Target, a GrpB family protein from the Terrabacteria group: MPGLAAKPVIDIQISVASLEATDAFLGPLTDMGLVYRADNPERTKRYFREPPGQRRTHVHVRQLGSFSQQFPLLFRDYLRCHLSAANEYAAAKRHCAAKFRNDRPGYVQAKDAFVWDIIRRADAWAQHTGWTPGPSDA

Starting binder, a nanobody (VHH): QVQLVESGGGLVQSGDSLRLSCTASGRISNFLFIGWYRQAPGKRRELVADIFTPDEKIYADSVKGRFTISRDNTKDTVYLQMNSLKPEDTAVYYCNAGDRSTSEEYWGKGTQVTVSS

Modelled complex:
């Protein structure tokens, strides 16, 4: 069937000096038509969505240099350097997907547990090696 | 290669308690998860309780508040404390574990739990 491609989601990352200085981003973003999701439970970011009927757009506003900004890069780099941890992560994802096929809350709970275990190891590695987000992270 | 041996099943009355044990032939600290499934006659096998590394416990809704999973790494044993048992808990209970570094899964032979009214 020609023309039946899945719609892409636009995913925008914005870095600000402070999440507590909401005047710096809330007005400008809502003036552009984005909808602030104040009910988002993750307090290490602010979250905005597209107006109704427009292309799916996820806007994440994070504090520069925060753990929330650096975490995905640290997680990726740790796994790229540690084959055994990468194998554990792949195995854990497969086990959890099979065990919780019809139980989204159970899947999230189990996934969060092993992701945090890996993050603690990655953080220790970063402290030991002096890891920083690299300029080669394109 | 890893063996899981369940024990502690039996016949009890509604409202009673029972404690199941599962002993592994290897170190349970090397598992990603270890826990319990059950299968009643004519039904699919269902998850009862699990411990995911490092120590996240997950329970089926039907047993929350009544069952408690725990482990003793020095004995390589996982326990299922089953309180306030109901006839609906009647099943074969199986110990299940997954290897931490591979996709291998292990199953015990099961232990029968029968709850009469």
């Amino acid at each position: 069937m020609p023309g039946l491609a899945a719609k892409p989601v636009i995913d925008i990352q914005i870095s600000v000096a402070s999440l507590e200085a909401t005047d710096a981003f809330l007005g400008p973003l809502t003036d552009m038509g984005l909808v602030y999701r104040a009910d988002n439970p993750e307090r290490t970011k602010r979250y905005f969505r597209e107006p109704p009927g427009q292309r799916r757009t996820h806007v994440h506003v994070r504090q520069l240099g925060s753990f929330s900004q650096q975490f995905p890069l640290l997680f990726r780099d740790y796994l790229r350097c540690h084959l055994s941890a990468a194998n554990e992560y792949a195995a854990a994802k497969r086990h959890c997907a099979a065990k919780f096929r019809n139980d989204r809350p159970g899947y999230v709970q189990a996934k969060d547990a092993f992701v945090w275990d890996i993050i603690r190891r990655a953080d220790a590695w970063a402290q030991h090696t002096g890891w920083t987000p690299g300029p080669s992270d394109a | 290669q890893v063996q899981l041996v369940e024990s502690g099943g039996g016949l009890v009355q509604s409202g009673d308690s029972l404690r199941l044990s599962c002993t592994a032939s290897g170190r349970i600290s090397n598992f990603l998860f270890i826990g319990w499934y059950r299968q009643a006659p004519g039904k699919r096998r269902e998850l009862v309780a699990d411990i995911f590394t490092p120590d996240e416990k997950i329970y089926a809704d039907s047993v929350k508040g009544r069952f408690t999973i725990s482990r003793d790494n020095t004995k390589d044993t996982v326990y299922l404390q089953m309180n306030s048992l109901k006839p609906e808990d009647t099943a074969v209970y199986y110990c299940n574990a997954g290897d931490r570094s591979t996709s291998e899964e292990y199953w015990g032979k099961g232990t029968q739990v029968t709850v009469s009214s």

The site is a largely helical face of the target, running from Glu88 to Arg121 and mixing charged side chains with nonpolar ones. The nanobody meets it with all three CDR loops and some framework residues. Numbering runs sequentially along each chain, not by an antibody scheme. All structures and binding outcomes here are computed from models of the complex, not measured.

What happens when the binder's Thr53, in CDR2, is mutated to Pro?

Prediction: Computed binding goes down. Thr53 only grazes the target's Ala113 and Phe114, yet with Pro the model finds no reliable binding arrangement. Proline restricts the backbone and lacks threonine's hydroxyl, and either might unsettle the loop. The starting binder remains the working design.

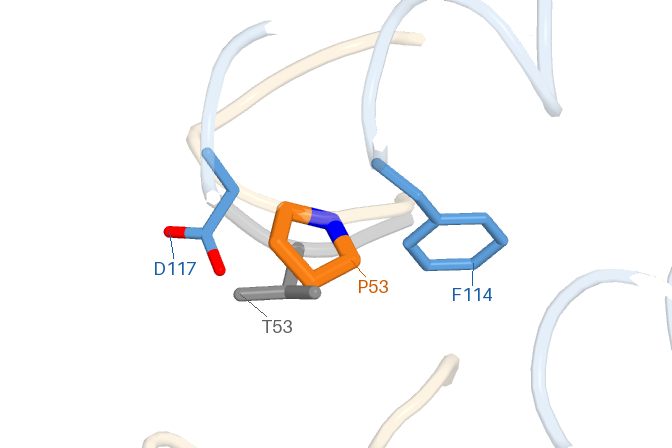
Thr53 to Pro near the target's Phe114 and Asp117, with the old side chain in gray, the new one in orange and target residues in blue. These views use one predicted model apiece and draw its polar contacts as dashes; the text counts only contacts that most of the models share.

What about its CDR2 neighbor, Phe52 to Leu?

Prediction: The mutation is predicted to impair binding and is dropped. Phe52 rests against the target's Cys96, Lys99, Phe100 and Ala110, while the Leu variant cannot be placed with confidence. A smaller, branched side chain probably covers this mostly nonpolar patch less well.

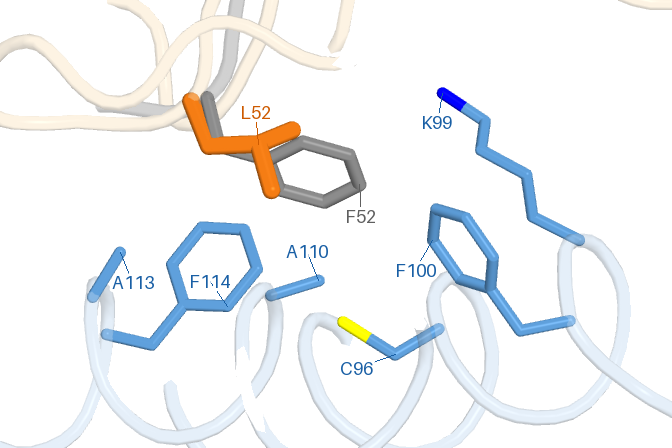
Phe52 to Leu, with the target's Cys96, Lys99, Phe100, Ala110, Ala113 and Phe114.

And Phe52 to Trp?

Prediction: Computed binding goes up. Trp keeps the partners Phe had and also reaches the target's His95 and Phe114, suggesting that its broader ring fills the space between the helices more completely. Trp52 enters the working design.

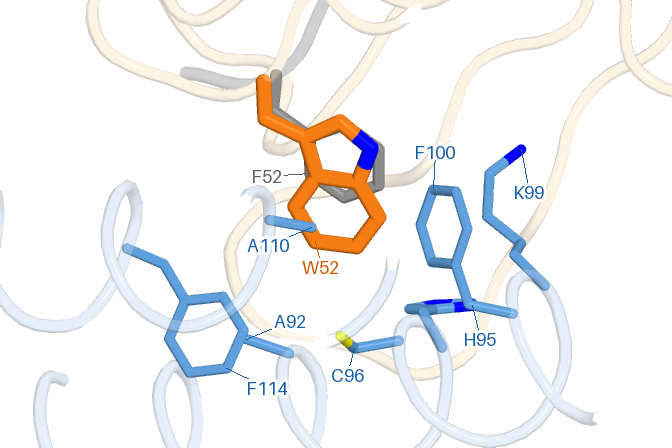
Phe52 to Trp, with the target's Ala92, His95, Cys96, Lys99, Phe100, Ala110 and Phe114.

How does the binder fare with Asn96 to Ile and Ser103 to Tyr, both in CDR3?

Prediction: Computed binding falls sharply, and the pair is discarded. Asn96 hydrogen-bonds to the target's Lys99, and Ser103 to its Arg94. Ile cannot form such a side-chain bond and Tyr needs much more room, but the variant yields no dependable complex, so neither can be singled out.

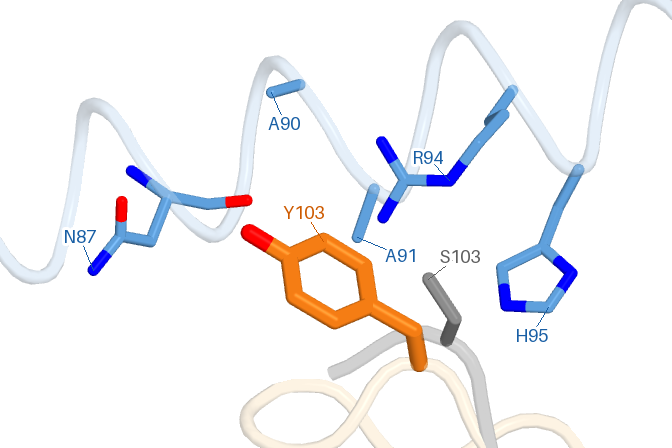
Ser103 to Tyr, with the variant laid onto the earlier design's pose, near the target's Ala91, Arg94 and His95.

Suppose we combine Glu56 to Lys, in CDR2, with Ser103 to Gly?

Prediction: Together they are predicted to improve binding. Lys56 lies against the target's Gln109 and Ala113, as Glu did, though in this model the hydrogen bonds from binder positions 56 and 57 to Gln109 are gone. Gly103 trades serine's bond to the target's Arg94 for a backbone hydrogen bond to His95, and the binder's Trp52 gains contact with the target's Ala92. Glycine's flexibility may let CDR3 settle closer, although the credit cannot be divided. Both mutations are carried forward.

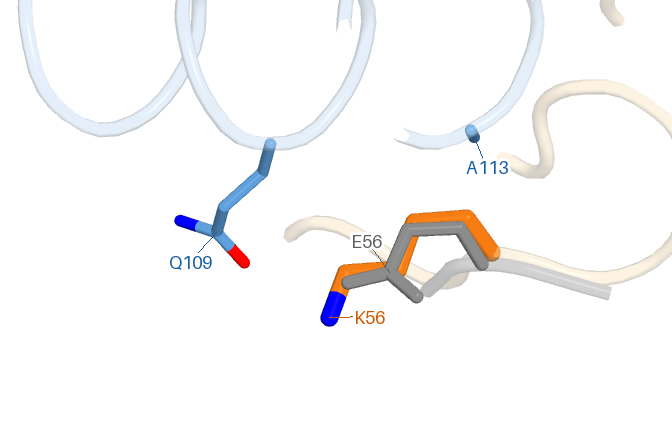
Glu56 to Lys, with the target's Gln109 and Ala113.

What follows from Phe33 to Leu, in CDR1, with Glu105 to Tyr, in CDR3?

Prediction: Binding is predicted to be much weaker, so neither stays. Phe33 sits against the target's His95 and Lys99, and Glu105 also touches His95. Changing both may disturb the fit around that histidine, but there is no trustworthy model of the variant's complex to confirm it.

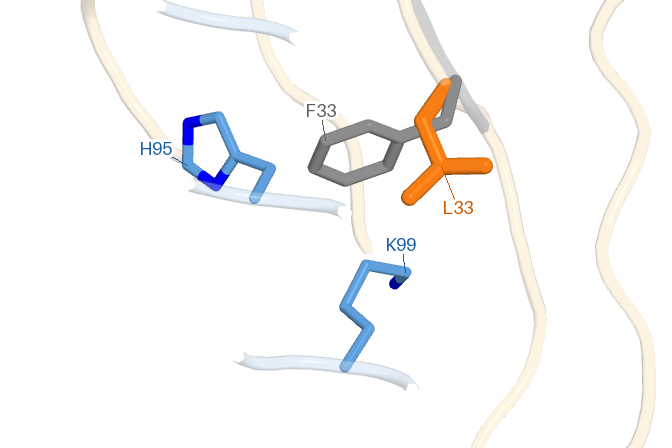
Phe33 to Leu, with the variant laid onto the earlier design's pose, near the target's His95 and Lys99.

What do Pro54 to Leu, in CDR2, and Glu104 to Asp, in CDR3, do?

Prediction: Computed binding rises. Pro54 touches only the target's Asp117, whereas Leu also reaches Trp116 and Arg120, whose ring and long carbon chain suit a nonpolar partner. The binder's Thr53 gains a hydrogen bond to the backbone of the target's Ala113, and the binder's Leu32 adds contact with the target's Glu88 and Ala91, while Trp52 lets go of Ala92. Neither Glu nor Asp at 104 engages the target consistently. Leu54 is thus the likelier contributor, though it is not tested alone. Both join the working design.

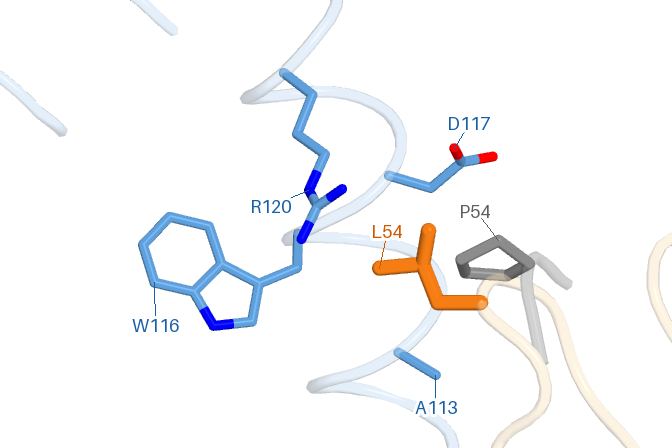
Pro54 to Leu, with the target's Ala113, Trp116, Asp117 and Arg120.

In this setting, what happens with Trp52 to Phe?

Prediction: The reversal is predicted to impair binding severely. Trp52 spans the target's surface from His95 to Phe114, and with Phe no convincing arrangement emerges. This single mutation shows that the working design relies on the larger ring, and Trp52 stays.

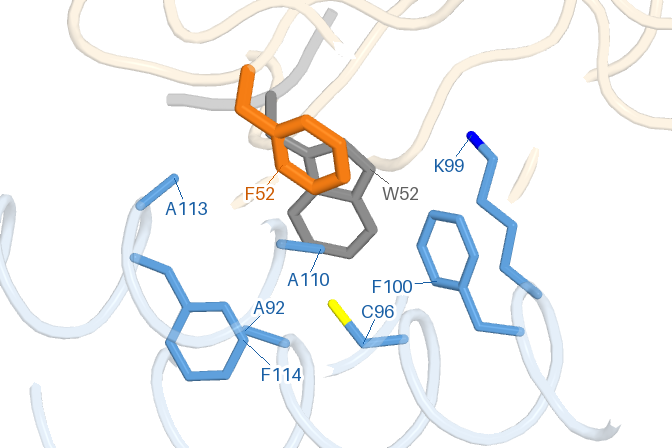
Trp52 to Phe, with the target's Cys96, Lys99, Phe100, Ala110 and Phe114.

What if the binder's Arg100 and Gly103, in CDR3, both become Gln?

Prediction: Computed binding drops steeply, and the variant is set aside. Arg100 forms salt bridges with the target's Glu88 and Asp117, despite the like charge of its nearby Arg121. Neutral Gln100 hardly reaches either acid. Gln103 lies against the target's Ala91 and hydrogen-bonds to Arg94, replacing the backbone bond to His95, and the binder's Leu32 and Trp52 also shift their contacts. The lost salt bridges plausibly outweigh the new bond.

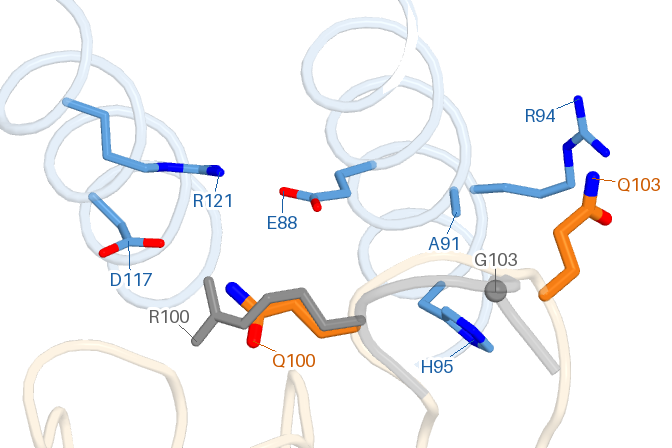
Arg100 to Gln and Gly103 to Gln, with the target's Glu88, Ala91, Arg94, His95, Asp117 and Arg121.

How about Trp52 to Leu together with Thr53 to Lys?

Prediction: A large loss of binding is computed, and both are rejected. Leu52 touches the target's Ala110, Ala113 and Phe114 but abandons the stretch from His95 to Phe100. Lys53 gains a salt bridge to the target's Glu88 while giving up threonine's hydrogen bonds to the backbone of Ala113 and Phe114. The salt bridges from the binder's Asp50 to the target's Lys99 and from the binder's Arg100 to the target's Asp117 also vanish. The new charge pair apparently cannot repay so much rearrangement.

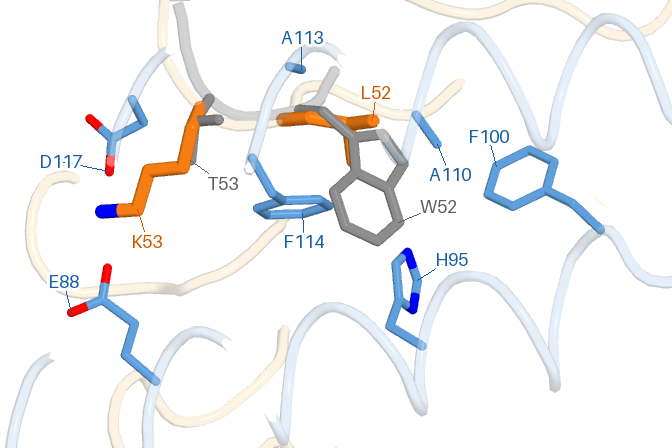
Trp52 to Leu and Thr53 to Lys, with the target's Glu88, His95, Phe100, Ala110, Ala113, Phe114 and Asp117.

What comes of Leu32 to Gly, in CDR1, with Asn96 to Gln?

Prediction: Computed binding goes down, leaving the working design as it was. Leu32 covers the target's Glu88, Ala91 and Ala92, where Gly makes no lasting contact. Gln96 preserves the hydrogen bond to the target's Lys99, so the missing leucine is the more likely cause. The binder's Thr53 and Arg100 also lose some contact.

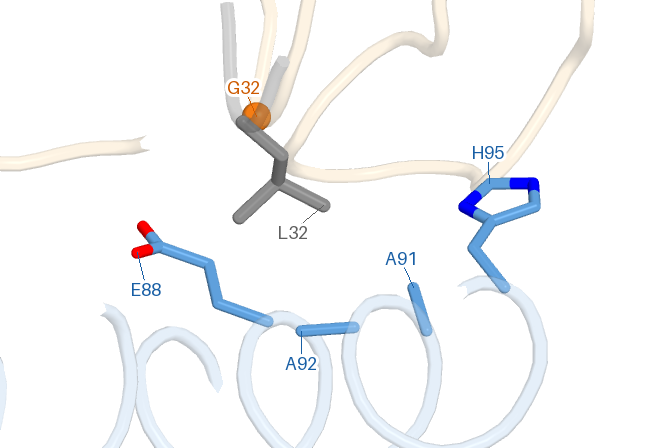
Leu32 to Gly, with the target's Glu88, Ala91, Ala92 and His95.

And Arg100 to Asn with Gly103 to Glu?

Prediction: This pair is predicted to impair binding greatly and is not kept. Short, neutral Asn100 merely brushes the target's Glu88, with no salt bridges. Glu103 only skims the target's Arg94 and His95, and glycine's backbone bond is lost. Each substitution gives up a polar interaction, so either could be responsible.

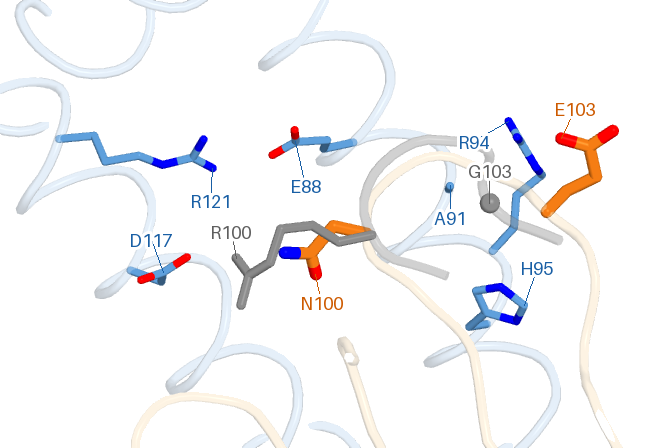
Arg100 to Asn and Gly103 to Glu, with the target's Glu88, Arg94, His95 and Asp117.

What is the effect of Leu54 to Tyr with Arg100 to Trp?

Prediction: Computed binding ends up far lower, and the variant is dropped. Tyr54 still meets the target's Trp116 and Arg120 but loses Asp117. Trp100 lies against the target's Glu88, Phe114 and Asp117, yet has no charge to pair with the acids. Bulk seems a poor substitute for charge here, although Tyr54 may share the blame.

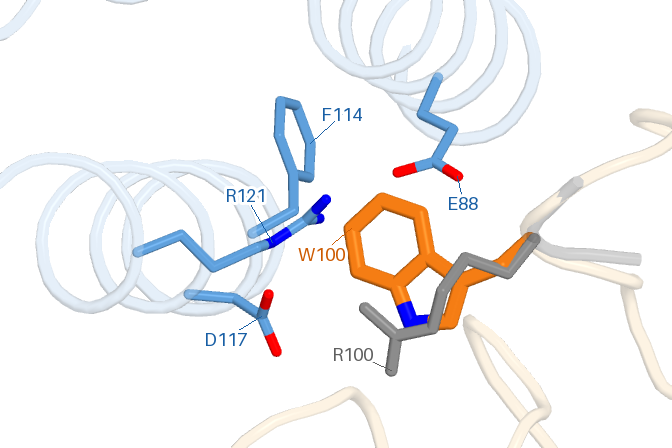
Arg100 to Trp, with the target's Glu88, Phe114, Asp117 and Arg121.

What about Leu54 to Phe with Glu105 to Gln?

Prediction: Binding is predicted to suffer heavily, so neither is adopted. Leu54 fits against the target's Trp116, Asp117 and Arg120, and Glu105 against its His95, but the variant's position on the target is uncertain. The rigid ring or the lost charge could matter, and the contacts do not say which.

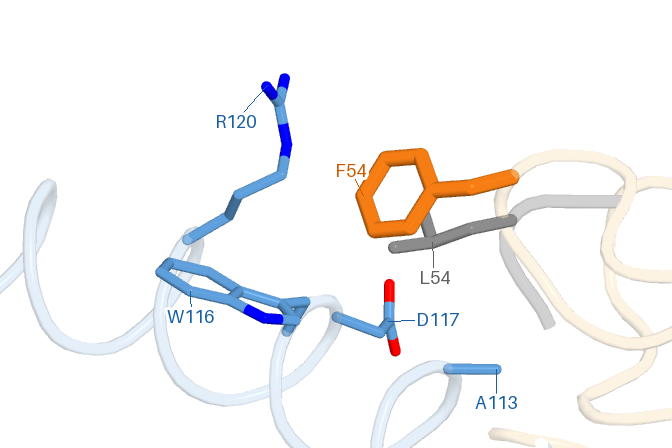
Leu54 to Phe, with the target's Ala113, Trp116, Asp117 and Arg120.

What does Lys56 to Thr do?

Prediction: Computed binding is essentially unchanged. In the working design, Lys56 now hydrogen-bonds to the target's Gln109 and rests against both it and Ala113. Thr keeps only the Ala113 contact, suggesting that this position's hold on Gln109 contributes little. Lys56 is retained.

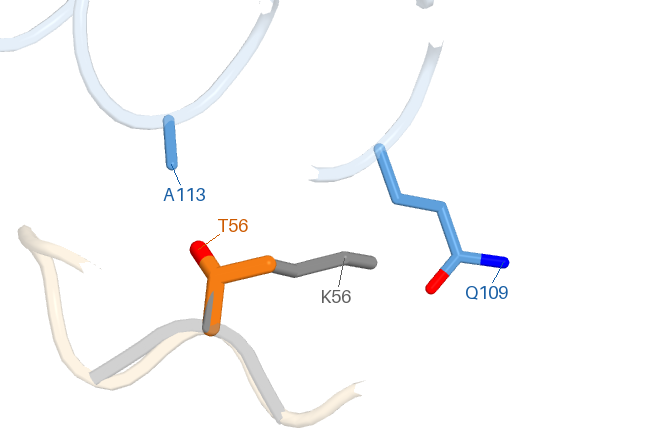
Lys56 to Thr, with the old binder laid onto the new pose, beside the target's Gln109 and Ala113.

The best design overall carries Phe52 to Trp, Pro54 to Leu, Glu56 to Lys, Ser103 to Gly and Glu104 to Asp. It is predicted to bind far better than the starting nanobody, and its interface is modeled with confidence.

Final sequence: QVQLVESGGGLVQSGDSLRLSCTASGRISNFLFIGWYRQAPGKRRELVADIWTLDKKIYADSVKGRFTISRDNTKDTVYLQMNSLKPEDTAVYYCNAGDRSTGDEYWGKGTQVTVSS

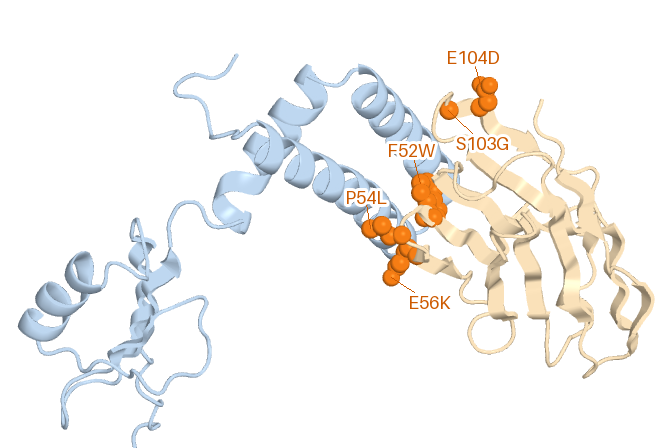
The whole final complex, with the target in pale blue, the binder in pale orange and the side chains that differ from the start as orange spheres.

What, then, does this target want from a binder? Most clearly, the predictions favor Trp at binder position 52, filling the patch around the target's Cys96, Phe100, Ala110 and Phe114. Beside it they favor Thr53, bonding to the target's backbone, and Leu54, against the target's Trp116 and Arg120. The binder's Leu32, Phe33, Leu47 and Ile58 supply further nonpolar cover. Among polar contacts, the favored design pairs the binder's Arg100 with the target's Glu88 and Asp117, and surrounds the target's Lys99 with the binder's Tyr37, Asp50 and Asn96. The binder's Gly103 and Glu105 meet the target's His95, while position 56 accepts Lys or Thr.

The predictions argue against a smaller side chain at binder position 52 or Pro at 53. With less certainty, since these mutations come in pairs, they also disfavor trimming 32 or 33, aromatic rings at 54, removing the charge at 100 or 105, and large side chains at 103.